# Reading a nanobody interface on a DUF600 protein

A phenylalanine on one strand of the target anchors this site: in the starting nanobody, all three CDR loops reached it. The target is a DUF600 domain-containing protein from Alteromonadales, possibly just one domain of it. All structures and binding outcomes here were computed, and none was measured in a lab.

Target sequence: MTTNSQIPQQLGQYLYQQINGDWSKAMLVIDCQHDEVITCQAFYEKEADETQHPIAVSDHIIDLFKTLFDSAIQNQPENWQRAIFNLTRQGNFSIAFDKENNDENQ

Starting nanobody: EVQLVESGGGLVQAGGSLRLSCAASGSTFGFYNRRWYRQAPGKQRELVASINILDITDYVDSVKGRFTISRDNAENTLYLQMNSLKPEDTAVYYCWDRDQFFGNKEYWGQGTQVTVSS

Numbering runs sequentially along each chain, not by an antibody scheme. That phenylalanine is target Phe93, and the site also included the helical Pro8 and Gln9. Every change was made in the binder, on the best design so far, called the current lead.

## 1. Gln100→Asn

The Gln100→Asn variant was predicted to lose a great deal of affinity. In CDR3, Gln100 had rested against target Phe93 and hydrogen-bonded to its backbone. Asparagine is one methylene shorter and may not have reached, but the candidate could not be placed reliably enough to tell.

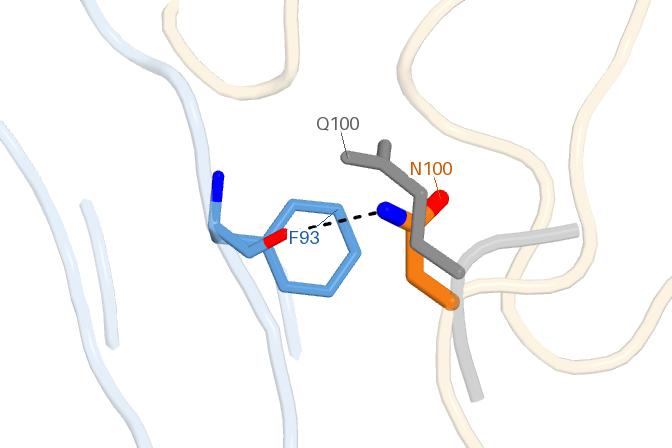
Gln100→Asn beside target Phe93, with the old side chain in gray, the new one in orange and the target in blue. These views use one predicted model apiece and draw its polar contacts as dashes; the text follows the consensus of the predictions, so the two can differ.

## 2. Gln100→Glu

For Gln100→Glu, predicted binding increased, and this became the current lead. Glutamate kept the packing against target Phe93 but lost the backbone hydrogen bond. Since it matches glutamine in length, reach probably mattered more here than having an amide.

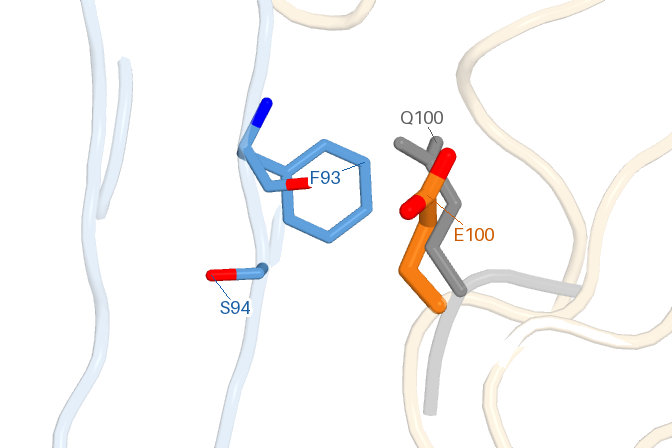
Gln100→Glu with target Phe93 and Ser94.

## 3. Asn33→Asp and Ile53→Thr

With Asn33→Asp and Ile53→Thr, the modelled result was a large loss of binding. Position 33 in CDR1 only grazed the target before and after. In CDR2, Thr53 kept target Gln9 and Phe93 but gave up isoleucine's packing against Pro8 and Phe85. New backbone hydrogen bonds and extra packing by binder Leu54 did not compensate. Lost hydrophobic contact is a plausible cause, though this candidate could not separate the two changes.

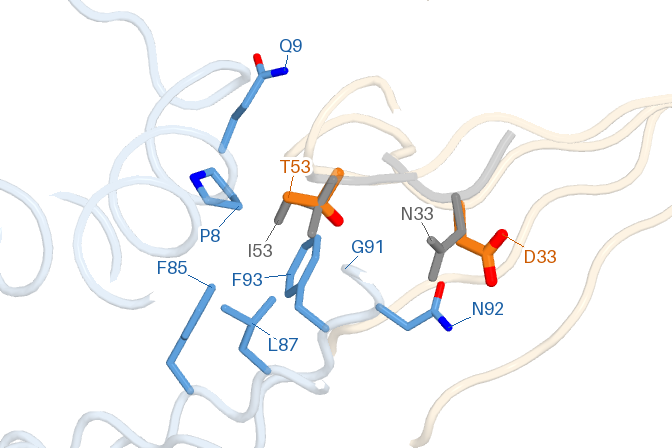
Ile53→Thr and Asn33→Asp with target Pro8, Gln9, Phe85, Asn92 and Phe93.

## 4. Tyr32→Trp and Ile56→Phe

The candidate carrying Tyr32→Trp and Ile56→Phe gained predicted affinity and took over as the current lead. In CDR1, Trp32 dropped tyrosine's hydrogen bonds to the backbone of target Ser5 and Gln6, and lay against Gln6, Pro8, Gln9 and Phe93. In CDR2, Phe56 kept target Gln90 and added Tyr16. Broader aromatic surfaces may have helped at either position or both.

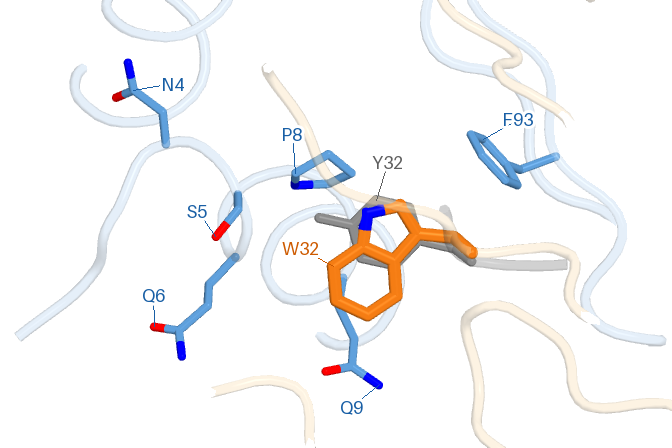
Tyr32→Trp with target Ser5, Gln6, Pro8, Gln9 and Phe93.

## 5. Gly30→Ala

For Gly30→Ala, computed binding fell sharply. Either residue merely brushed target Ser5, and binder Leu54 and Phe101 even gained packing, so the contacts do not explain the loss. CDR1 may need a backbone conformation that glycine adopts more easily.

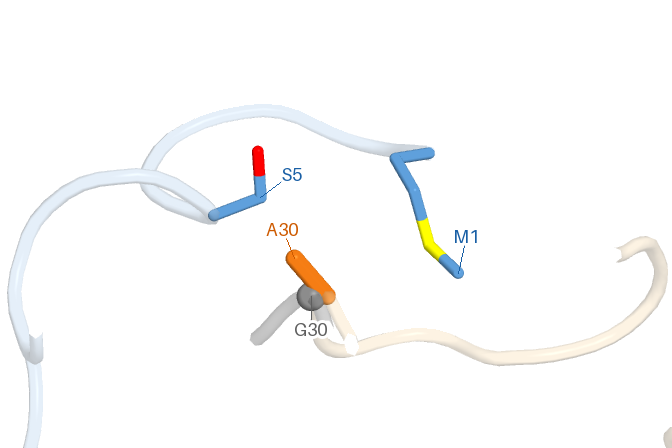
Gly30→Ala near target Met1 and Ser5.

## 6. Phe29→Gly and Phe56→Trp

Taking on Phe29→Gly and Phe56→Trp cost the binder much of its predicted binding, and no dependable pose emerged. Phe29 in CDR1 had covered target Leu68, Ser71 and Ala72, a helical patch that glycine has no side chain to fill. Tryptophan might also have been too bulky beside target Tyr16 and Gln90. Either change could have been responsible.

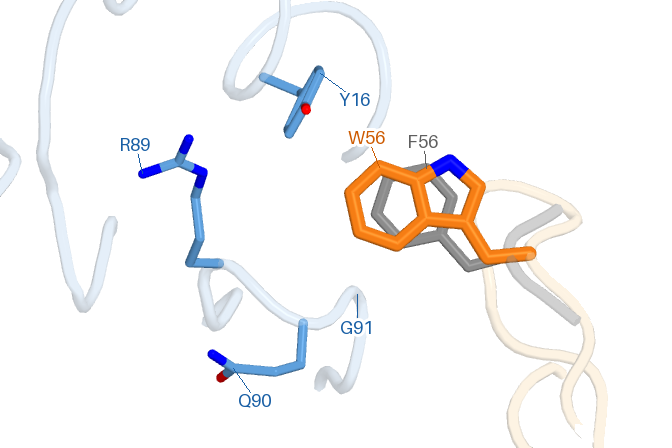
Phe56→Trp with target Tyr16, Arg89, Gln90 and Gly91.

## 7. Asn104→Gly

The Asn104→Gly variant kept about the same predicted affinity and was not carried forward. Neither residue at this CDR3 position held a lasting contact with the target. Nearby, binder Phe101 traded target Phe93 for Leu68 and Phe97, with no evident net benefit.

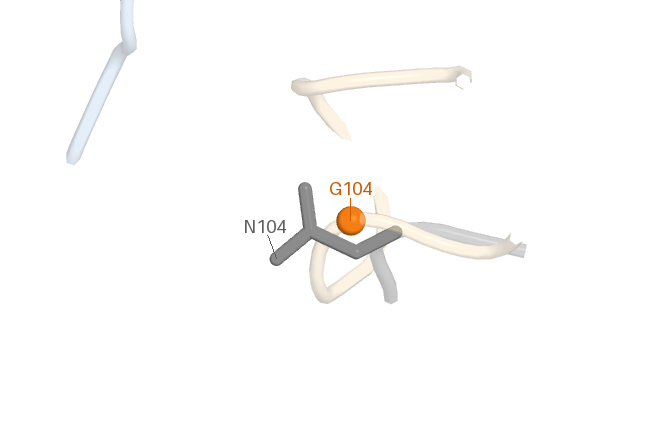
Asn104→Gly, with no target residue near enough to draw.

## 8. Phe56→His

For Phe56→His, predicted binding decreased. Histidine stayed against target Gln90 and hydrogen-bonded to its backbone, but lost Tyr16, while binder Ile53 regained target Gly91. This suggests that phenylalanine's larger, less polar ring against Tyr16 was worth more than the added hydrogen bond.

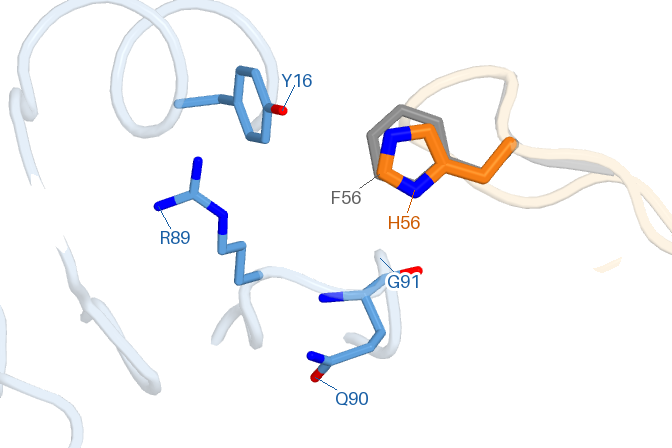
Phe56→His with target Tyr16, Arg89, Gln90 and Gly91.

## 9. Asn52→Gln and Phe102→Leu

With Asn52→Gln and Phe102→Leu, the expected result was a large loss of binding, and the binder's placement became uncertain. Asn52 in CDR2 had hydrogen-bonded to the backbone of target Gln90 and sat against Gly91, a close fit that a longer amide might disturb. Phe102 in CDR3 had touched target Ala72, Asn75 and Gln76. The paired result could not assign blame.

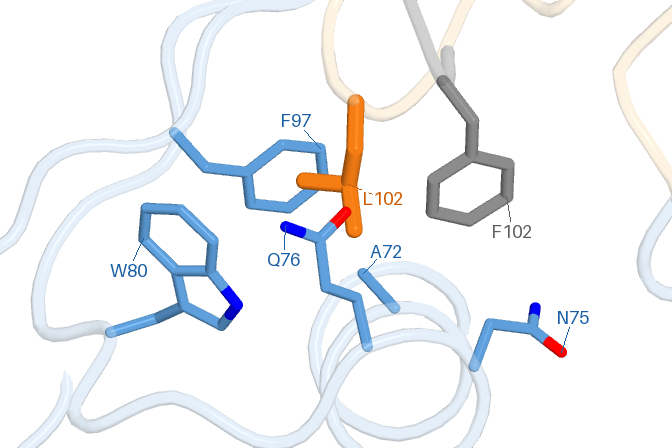
Phe102→Leu with target Ala72, Asn75, Gln76, Trp80 and Phe97.

## 10. Ile53→Ser

The Ile53→Ser variant lost predicted affinity heavily and gave no trustworthy pose. Isoleucine had nestled among target Pro8, Gln9, Phe85 and Phe93, a largely nonpolar pocket that small, polar serine would fill poorly. This single change also made threonine the stronger suspect in candidate 3.

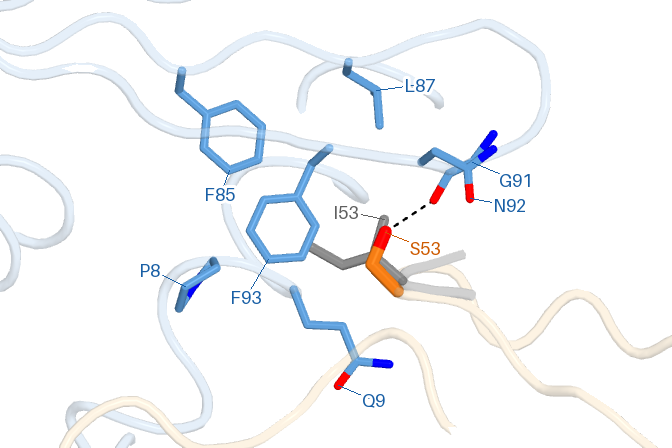
Ile53→Ser with target Pro8, Gln9, Phe85, Leu87 and Phe93.

## 11. Phe102→Asp

For Phe102→Asp, predicted binding rose, giving a new current lead. Aspartate made no persistent contact, abandoning target Ala72, Asn75 and Gln76, and binder Thr28 lost its hydrogen bond to Asn75. However, binder Phe29 gained target Asn4, and binder Leu54 gained Gly12 and Gln13.

Removing the ring may have let the nanobody settle toward the target's first helix. Since Phe102 proved dispensable, suspicion in candidate 9 shifted toward Asn52→Gln, although leucine was never tested alone.

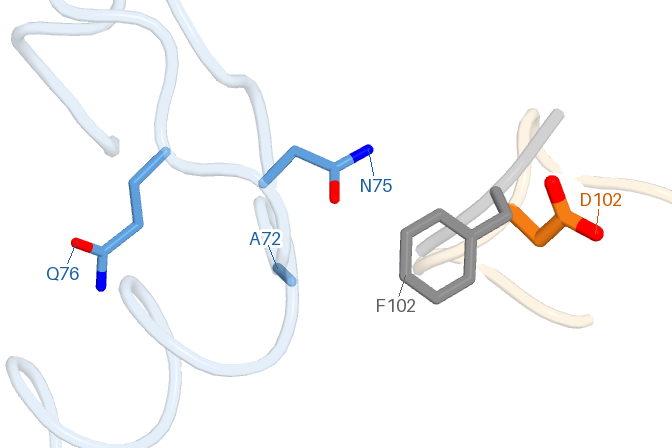
Phe102→Asp with target Ala72, Asn75 and Gln76.

## 12. Arg98→Lys

Taking on Arg98→Lys left modelled binding essentially unchanged, so the current lead stood. The swap preserved a positive charge in CDR3, and neither side chain engaged the target consistently.

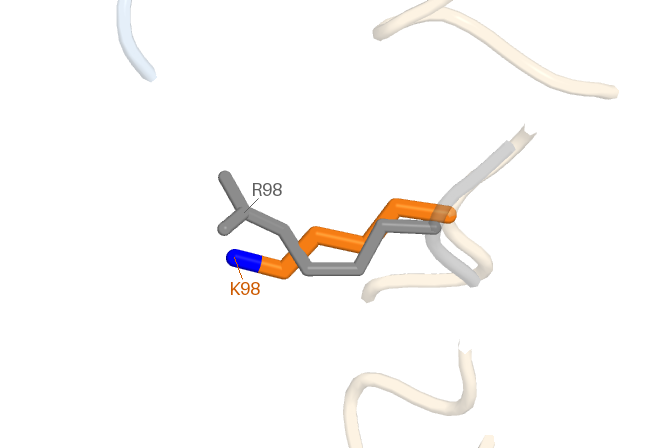
Arg98→Lys, with no target residue close enough to show.

## 13. Lys105→Arg

The Lys105→Arg variant roughly held its predicted affinity and was not kept. This CDR3 position also lacked a regular partner on the target, and arginine's broader charged group found none.

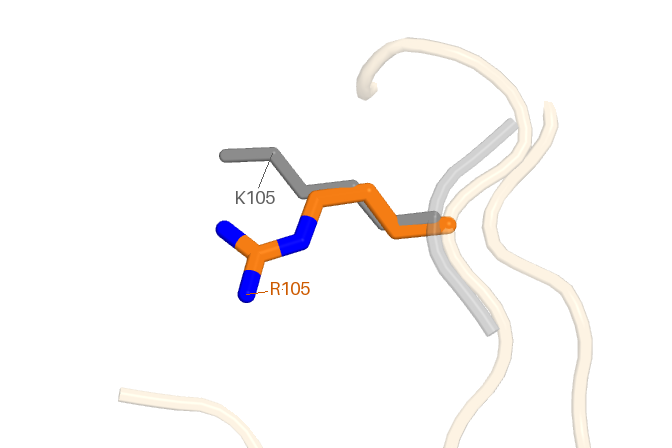
Lys105→Arg, with no target residue within drawing range.

## 14. Trp32→Tyr and Phe56→Ile

For Trp32→Tyr with Phe56→Ile, computed binding declined. Restoring these starting residues recovered tyrosine's hydrogen bond to the backbone of target Ser5 and binder Ile53's contact with Gly91. But position 56 lost target Tyr16, and binder Leu54 lost Gly12. The Trp32 and Phe56 pair was thus favored again, now alongside Asp102, though tryptophan's own contribution remained unresolved.

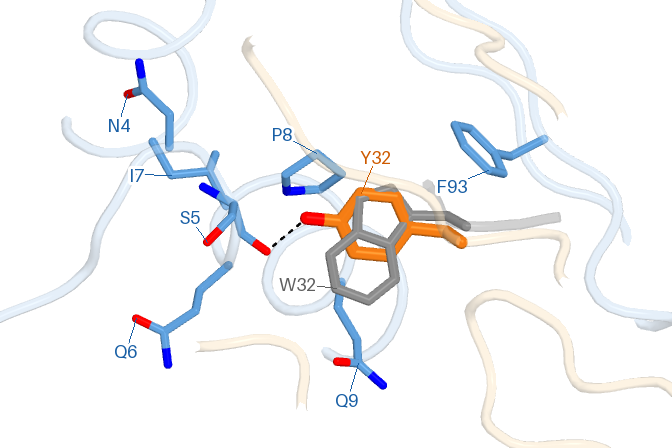
Trp32→Tyr with target Ser5, Gln6, Pro8, Gln9 and Phe93.

## 15. Arg98→Lys and Lys105→Arg

Combining Arg98→Lys and Lys105→Arg brought no real change in predicted binding, and neither was adopted. As with the separate swaps, both positions stayed without a stable target contact.

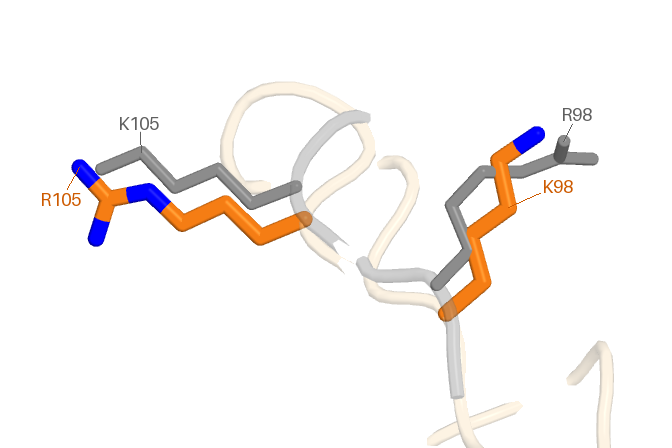
Arg98→Lys and Lys105→Arg, with no target residue near enough to appear.

## 16. Arg34→Met

The Arg34→Met variant retained about the same predicted affinity, leaving the current lead in place. The change removed a positive charge from CDR1, probably tolerated because neither residue was steadily in touch with the target.

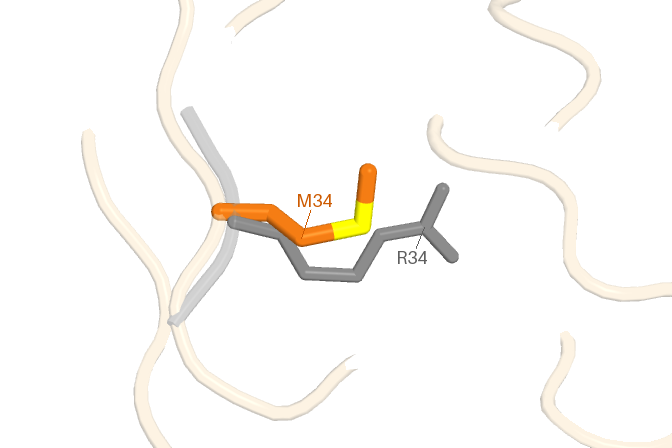
Arg34→Met, with no target residue close enough to draw.

## What this target wants from a binder

The best design was candidate 11, carrying Tyr32→Trp, Ile56→Phe, Gln100→Glu and Phe102→Asp. It was predicted to bind far better than the starting nanobody, with a confidently modelled interface.

Final sequence: EVQLVESGGGLVQAGGSLRLSCAASGSTFGFWNRRWYRQAPGKQRELVASINILDFTDYVDSVKGRFTISRDNAENTLYLQMNSLKPEDTAVYYCWDRDEFDGNKEYWGQGTQVTVSS

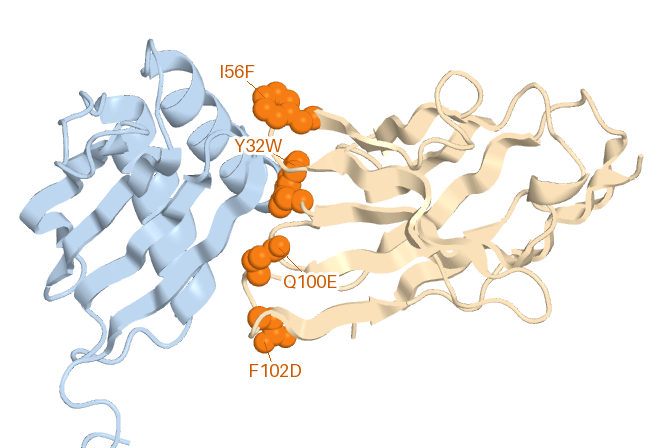
The whole final complex, with the target in pale blue, the binder in pale orange and the side chains that differ from the start as orange spheres.

The predictions favored nonpolar cover over target Pro8 and Phe93, supplied by binder Trp32, Ile53 and Phe101, with the clearest evidence for isoleucine at 53. They favored phenylalanine at 56 against target Tyr16, and a side chain of glutamate's length at 100. Binder Leu54 and Phe29 extended the packing along the target's helices. Among the polar contacts, binder Asn52 held the backbone of target Gln90, while binder Asp55 and framework Asn73 hydrogen-bonded to target Gln9.

The predictions argued against small polar residues at 53, shortening 100, replacing Gly30 with alanine, or trading the Tyr16 contact for a hydrogen bond. Phe29 and Asn52 looked worth preserving, though each was changed only as part of a pair. Binder position 102 needed no aromatic ring, and the swaps tried at 34, 98, 104 and 105 offered no predicted gain.